An aspartate sits on a strand of the target, a DUF3305 domain-containing protein from Pseudomonas, and places its negative charge in a site otherwise rich in isoleucine, leucine and valine. The binder is a 121-residue nanobody (VHH). All structures here are modeled, and every verdict on binding is a prediction drawn from them rather than a measurement.

Target sequence: MKKLEFELQPLRVPSDWTITINNLYEIELTPETAHWFSSSVLLGGARQSTGYCFDSRVEPEGDPKGEFVVEFLTIKYDRKGEPIGDSAKTLEIFRTTCKKKYIEKIEQYMREN

Starting nanobody: EVQLVESGGGLVQPGGSLTLSCAASGSSISSNYMAWYRQAPGKKRELVAGITFYGRTSYMDSVKGRFTISRDNAKNSVYLQMNSLRAEDTAVYYCTAVVPYAGTGRSENYWGQGTLVTVSS

A model of the two together, with the target as the first chain:
Amino acid sequence: MKKLEFELQPLRVPSDWTITINNLYEIELTPETAHWFSSSVLLGGARQSTGYCFDSRVEPEGDPKGEFVVEFLTIKYDRKGEPIGDSAKTLEIFRTTCKKKYIEKIEQYMREN
Amino acid sequence: EVQLVESGGGLVQPGGSLTLSCAASGSSISSNYMAWYRQAPGKKRELVAGITFYGRTSYMDSVKGRFTISRDNAKNSVYLQMNSLRAEDTAVYYCTAVVPYAGTGRSENYWGQGTLVTVSS
Repeated sequence: MKKLEFELQPLRVPSDWTITINNLYEIELTPETAHWFSSSVLLGGARQSTGYCFDSRVEPEGDPKGEFVVEFLTIKYDRKGEPIGDSAKTLEIFRTTCKKKYIEKIEQYMREN
Repeated sequence: EVQLVESGGGLVQPGGSLTLSCAASGSSISSNYMAWYRQAPGKKRELVAGITFYGRTSYMDSVKGRFTISRDNAKNSVYLQMNSLRAEDTAVYYCTAVVPYAGTGRSENYWGQGTLVTVSS
């Protein structure tokens, strides 16, 4: 089966960032590949020491004509390291149909924050 | 390894309500992205609602305002409140958790067995 031919999308991840969710493969969004983009989160990451994080998906989920949507935010953690949900603060929501711009925006966010 | 068990499905009249529950065992889900999917006969599985580990929710357009996803990390559980049900909501509903797969950098969905919701007069 050709599933083994799809590698994760290469990303430039700073050493103090953790990729918490990775369902993003090195493929383009097309009608033939759309089911690979149907996860509730494609790519998410966090820098727990500062509270900066992001998550992303395609909207509508799995739609070959959908947009990549990234939410950039901050969150606080309690003493046990558990996220405090009511502390989340959205900084930006970014939308693009271009996978390259989607990746570049995420990489830039991780570099700058 | 996390195991997910859905409950709360059944037969309901149009306009009625149901609450689906998803109980997790084997490990904590407090740091996991959780979601509900559904699949009607002859249709592709579709994402209904999602909730991030920090509590942000998302919904497919046709259920916005009618369905509410929530989580209770102390009970290791996720819920889907479904109100104003329509015939088109008839499907098997699945709870999922997104879990990193060790050694590859990939993430995988863990799935429950599903619970059937039938909306019929």

Numbering runs sequentially along each chain and follows no antibody scheme. The aspartate is target D55, met at the start by the binder's Y33 in CDR1 and Y54 in CDR2, while CDR3 lies against target I21 and N22. Each trial mutates the parent, meaning the best design so far.

Trial 1 is S58F in CDR2, where the serine only grazes target R57. The binder is predicted to perform like the parent, so the parent stays. The phenylalanine rests against target S40 and R57, and binder Y37 gains a hydrogen bond to target E61, but these additions bring no evident benefit.

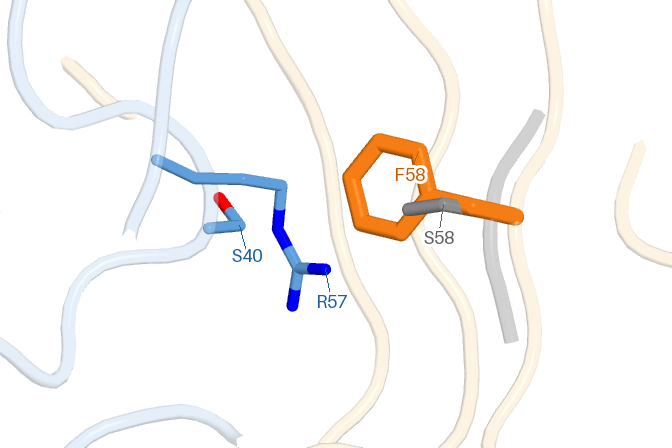
S58F beside target S40 and R57, with the old side chain in gray, the new one in orange and target residues in blue. Dashes in these pictures mark polar contacts in a single prediction; the discussion ignores those that don't recur across predictions.

Trial 2 is S107T in CDR3. The serine lies against target N22 and hydrogen-bonds to its backbone through both main chain and side chain. The variant is predicted to bind better and becomes the parent. Threonine trades those contacts for packing on target I21, which its extra methyl group plausibly suits. Elsewhere, binder F53 reaches target A46, binder P100 reaches target T18 and binder S58 hydrogen-bonds to target S40, while the binder's L47 and Y54 lose some packing. The gain may owe something to this wider resettling.

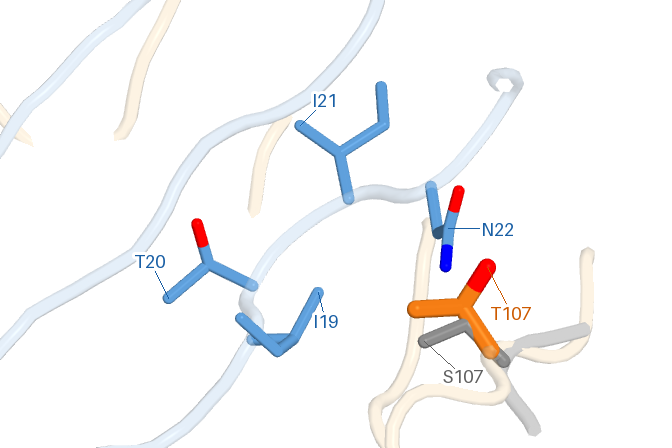
S107T near target I19, T20, I21 and N22, with the old binder laid onto the new pose.

Trial 3 makes S58F in the new parent, whose serine hydrogen-bonds to target S40. Against this baseline, the mutation raises predicted affinity and is carried forward. The ring covers target S40 and V41, and binder Y33 gains contact with target T20 and D55, including a hydrogen bond to the latter. In trial 1 the same ring does not reach the nonpolar V41, which suggests that its value depends on how the rest of the binder sits.

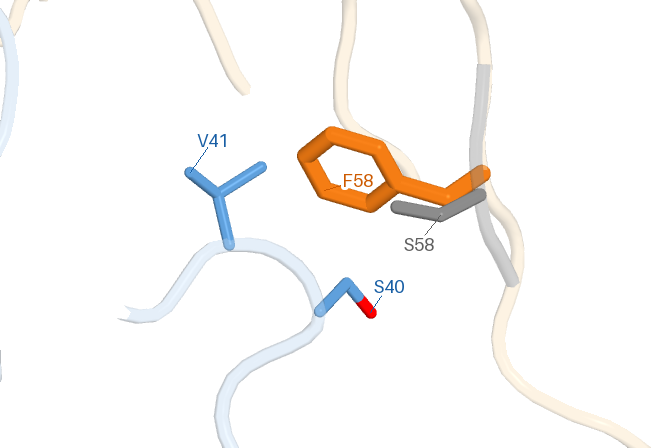
S58F with target S40 and V41.

Trial 4, F58H, replaces that ring on target S40 and V41 with a smaller, more polar one. The modeled binder is inferior to the parent. Histidine keeps contact with S40 and hydrogen-bonds to it but leaves V41, and binder Y33 gives up its recent gains. A hydrogen bond here seems a poor substitute for covering the valine.

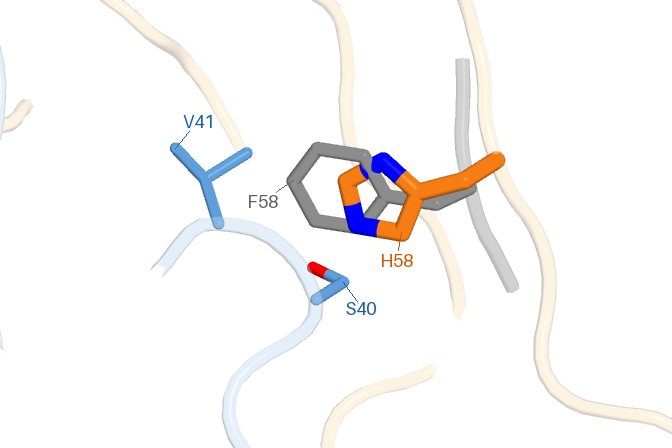
F58H with target S40 and V41.

Trial 5 is Y33V in CDR1. The tyrosine spans target T20, I21, V41 and D55 and hydrogen-bonds to the aspartate. When the mutation is modeled, the complex is strongly destabilized. No reliable pose emerges, so there are no new contacts to read, but valine is probably too short to bridge this surface.

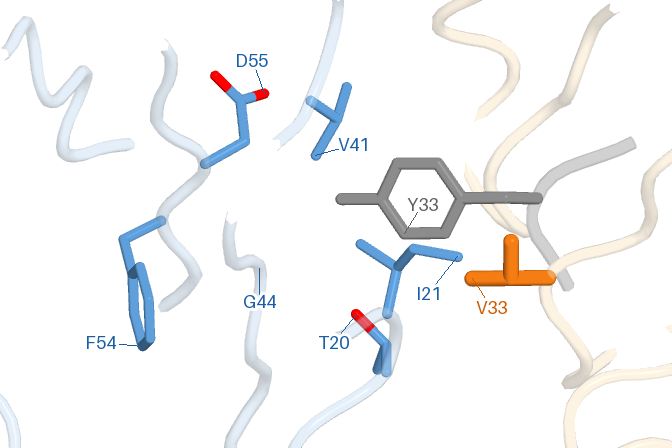
Y33V among target residues including T20, I21, V41 and D55.

Trial 6 is Y54V in CDR2, where the tyrosine hydrogen-bonds to target D55 and lies against it and target L73 and I75. Predicted performance matches the parent, and the tyrosine stays. Valine retains L73 and I75 without reaching D55. Binder Y33 also leaves D55, while the binder's S30, F53 and F58 pick up packing. The nonpolar contact appears to be the important part of this position, although those gains may be offsetting a loss.

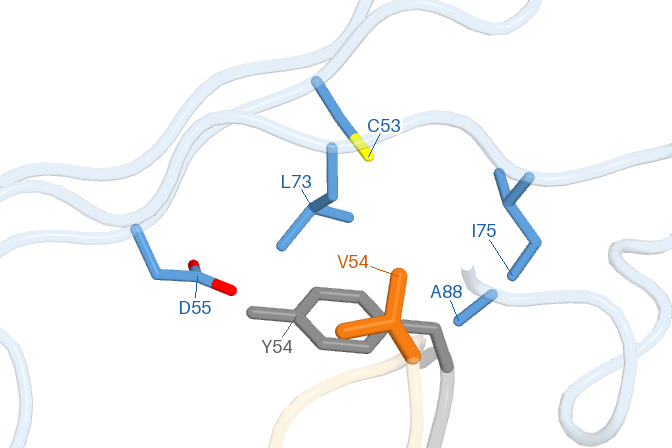
Y54V with target C53, D55, L73, I75 and A88.

Trial 7, Y33R, puts a positive charge in place of the ring lying across target T20, I21, V41 and D55. The variant is expected to bind far worse. Arginine forms a salt bridge with D55, touches V41 and hydrogen-bonds to the backbone of target S40. However, it abandons T20 and I21 and approaches the like charge of target R57, and the pose shifts. Lost packing and repulsion probably outweigh the salt bridge.

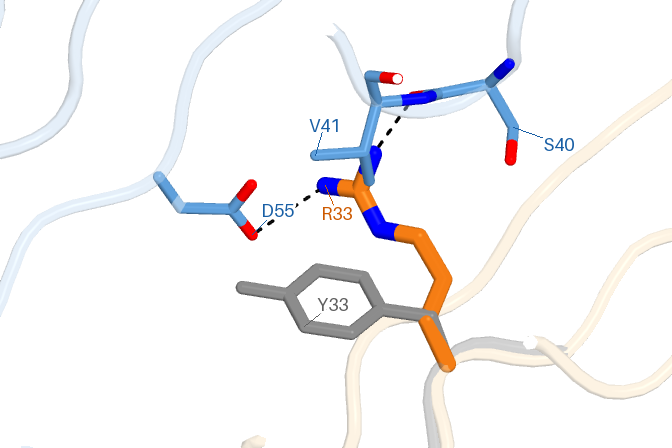
Y33R near target S40, V41 and D55, with the old binder laid onto the new pose.

Trial 8, Y54N, puts a small amide where the tyrosine meets target D55, L73 and I75. Relative to the parent, predicted affinity falls sharply, and the binder cannot be placed with confidence. Since valine is tolerated here, small size alone is an unlikely cause. More likely, a polar group is a poor partner for the leucine and isoleucine.

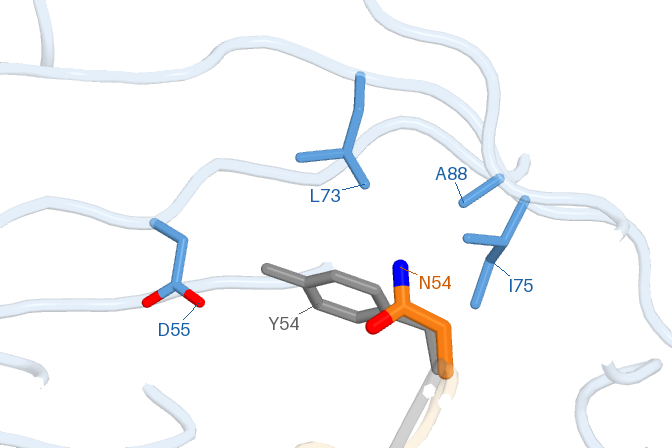
Y54N near target D55, L73, I75 and A88, with the variant laid onto the parent's pose.

Trial 9 is T52H in CDR2, at a threonine in marginal contact with target D55. In predicted binding, the variant is inferior to the parent. Histidine settles against target V41 and D55 and hydrogen-bonds to the aspartate, while binder Y33 leaves target T20 and D55 for a hydrogen bond to target S40. The larger side chain may be crowding a surface that its neighbor already serves.

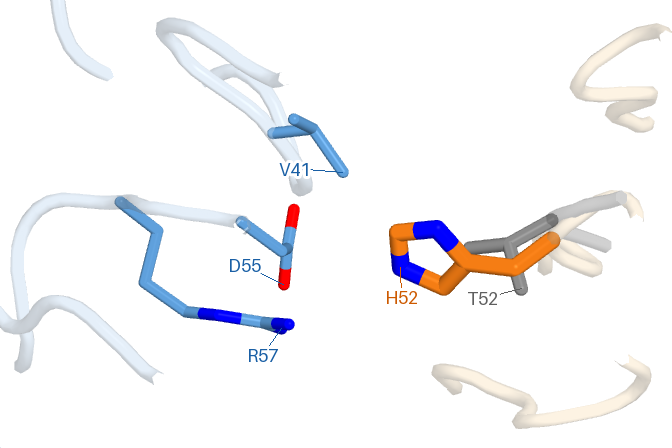
T52H with target V41, D55 and R57.

Trial 10, Y33N, swaps the tyrosine on target T20, I21, V41 and D55 for a short side chain that can also hydrogen-bond. The modeled complex is greatly destabilized and has no trustworthy pose. Asparagine presumably offers neither the reach nor the broad nonpolar face of the ring.

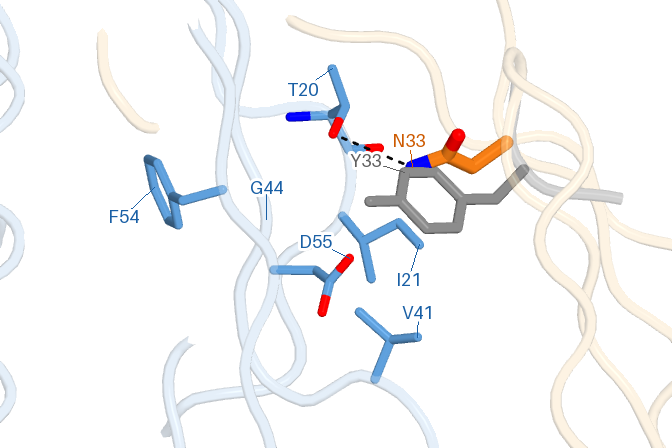
Y33N among target residues including T20, I21, V41 and D55.

Trial 11 is T107E, at the CDR3 threonine that leans on target I21. The binder is predicted to underperform the parent by a wide margin. Glutamate loses I21 and merely brushes target Y25. The pose shifts, taking binder Y33 and F53 off target T20 and binder F58 off target S40, though some new contacts form elsewhere. A long, charged side chain seems ill suited to a position beside isoleucine.

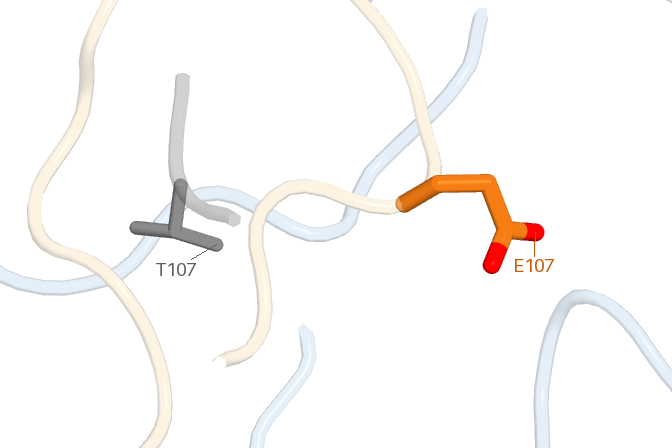
T107E with the old binder laid onto the new pose and no target residue close enough to be drawn.

Trial 12, V98F, enlarges another CDR3 residue in contact with target I21. The variant is predicted to bind much worse. Phenylalanine still touches I21, and binder L47 gains contact with target S40, so the contacts do not explain the drop. One possibility is that the ring is too bulky for the space.

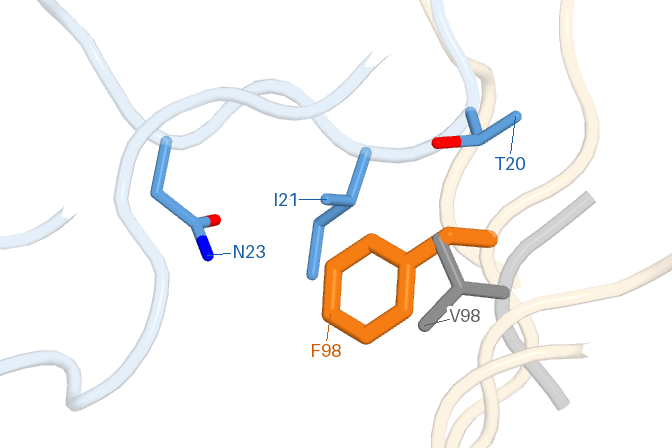
V98F with target T20, I21 and N23.

Trial 13 is F53W in CDR2, where the phenylalanine sits among target T20, I75 and P83. With the parent as the baseline, computed affinity is lower. Tryptophan keeps these partners and adds target A46 and C53, but binder Y33 and Y54 both lose packing on target D55, and Y33 loses its hydrogen bond there. The larger ring may win its extra contact at the cost of its neighbors' fit.

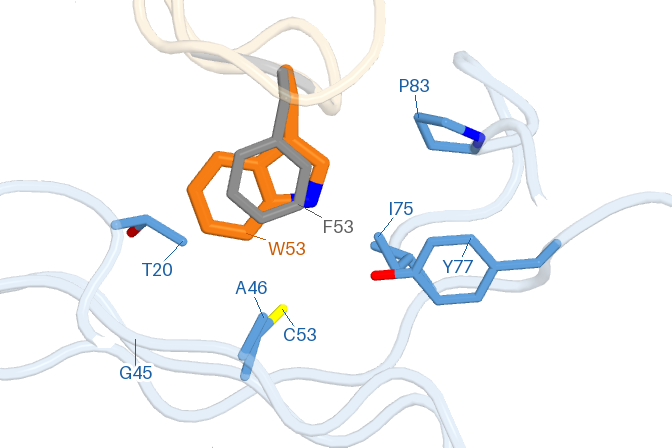
F53W among target residues including T20, A46, C53, I75 and P83.

Trial 14, Y33L, sets an aliphatic side chain where the tyrosine covers target T20, I21, V41 and D55. Predicted binding is far inferior to the parent's. Leucine holds only I21, and the binder's F53 and Y54 adjust their contacts. Taken with valine, arginine and asparagine, this suggests that neither hydrophobicity nor polarity alone replaces a ring that reaches both I21 and V41.

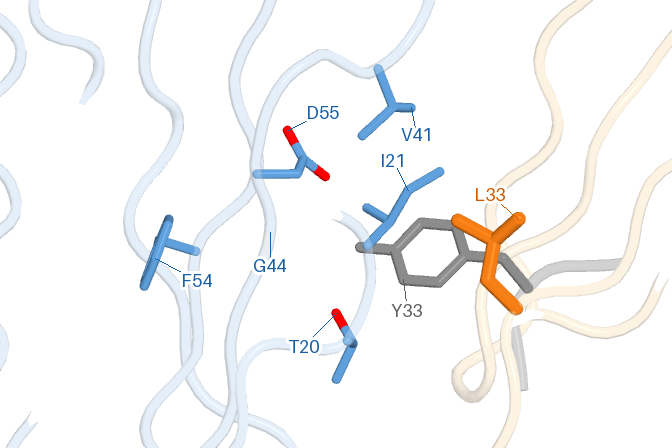
Y33L among target residues including T20, I21, V41 and D55.

Trial 15 is P100Q in CDR3, at the proline resting on target T18. In the model, the complex is severely destabilized, and no dependable arrangement of the chains results. Proline restricts the backbone, so the mutation may cost the loop its shape as well as a contact.

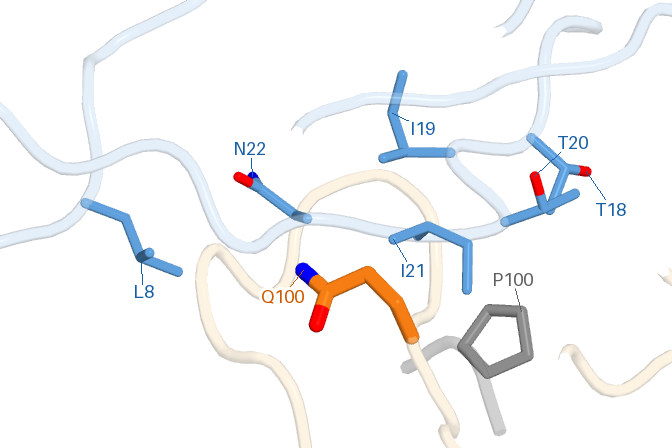
P100Q near target L8 and the strand from T18 to N22.

Trial 16 is R56K in CDR2, where the arginine forms a salt bridge with target E71. The binder is predicted to outperform the parent and replaces it. Lysine keeps that bridge and also lies against target D55 and pairs with its charge. Binder Y33 moves from target T20 and D55 to a hydrogen bond with target S40, while binder F53 and F58 add target A46 and R57, respectively. The compact ammonium group probably fits between the acids better than arginine's broad tip. Y33 makes the same move in trial 9, so its bond to D55 does not by itself appear to decide the outcome.

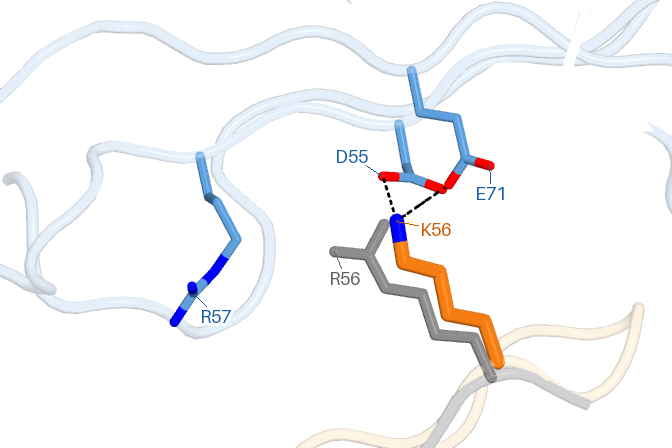
R56K with target D55, R57 and E71.

Trial 17, T107R, brings a long, basic side chain to the position that touches target I21. The variant is expected to bind far worse, and its pose is too uncertain to interpret. With glutamate also faring badly here, the likely problem is length or charge of either sign.

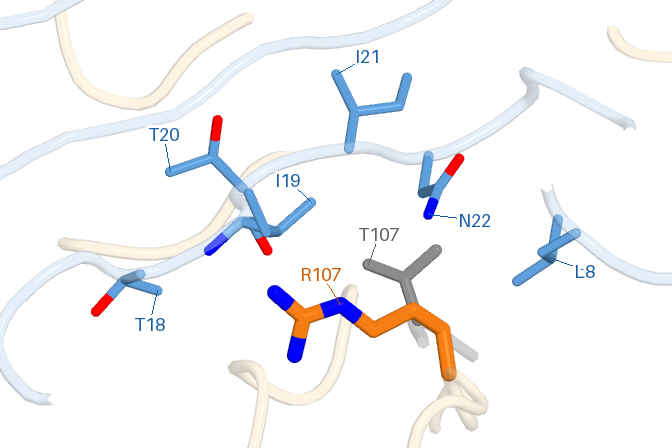
T107R near target L8 and the strand from T18 to N22.

Trial 18 is G105L in CDR3, where the glycine backbone hydrogen-bonds to target N22. Compared with the parent, predicted affinity rises, and the mutation is kept. Leucine preserves that bond and reaches target P10 and L11. Binder T107 gains a hydrogen bond to the backbone of N22, while binder F53 loses target T20. The benefit plausibly comes from covering a nonpolar loop patch that glycine, lacking a side chain, leaves open.

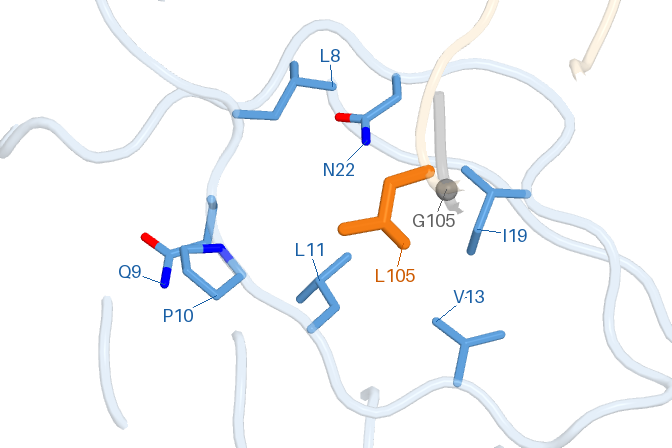
G105L among target residues including P10, L11 and N22.

The best design overall is R56K/S58F/G105L/S107T. It is predicted to bind far better than the starting nanobody, and its interface is modeled with confidence.

Final sequence: EVQLVESGGGLVQPGGSLTLSCAASGSSISSNYMAWYRQAPGKKRELVAGITFYGKTFYMDSVKGRFTISRDNAKNSVYLQMNSLRAEDTAVYYCTAVVPYAGTLRTENYWGQGTLVTVSS

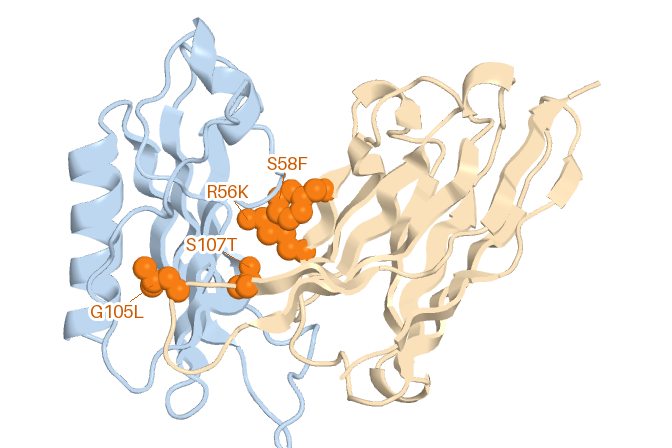
The whole final complex, with the target in pale blue, the binder in pale orange and the side chains of R56K/S58F/G105L/S107T as orange spheres.

For this target, the predictions favor a binder that covers the nonpolar surface around D55 and meets the acidic pair D55 and E71 with a lysine at binder position 56. Binder position 33 calls for tyrosine across target I21 and V41, as every replacement tried there fares far worse. Phenylalanine is preferred at binder 53, against target I75 and P83, and at binder 58, provided it reaches target V41. Binder 54 needs a hydrophobic surface for target L73 and I75, which either tyrosine or valine supplies. In CDR3, the models favor compact V98 and T107 on target I21, P100 on target T18, and L105 on target P10 and L11.

The predictions disfavor long, charged side chains at binder 33 and 107, polar replacements at 54, 58 and 100, and extra bulk at 52, 53 and 98. An added salt bridge, hydrogen bond or larger ring is no guarantee of better predicted binding, and it seems most useful where the existing hydrophobic packing largely survives.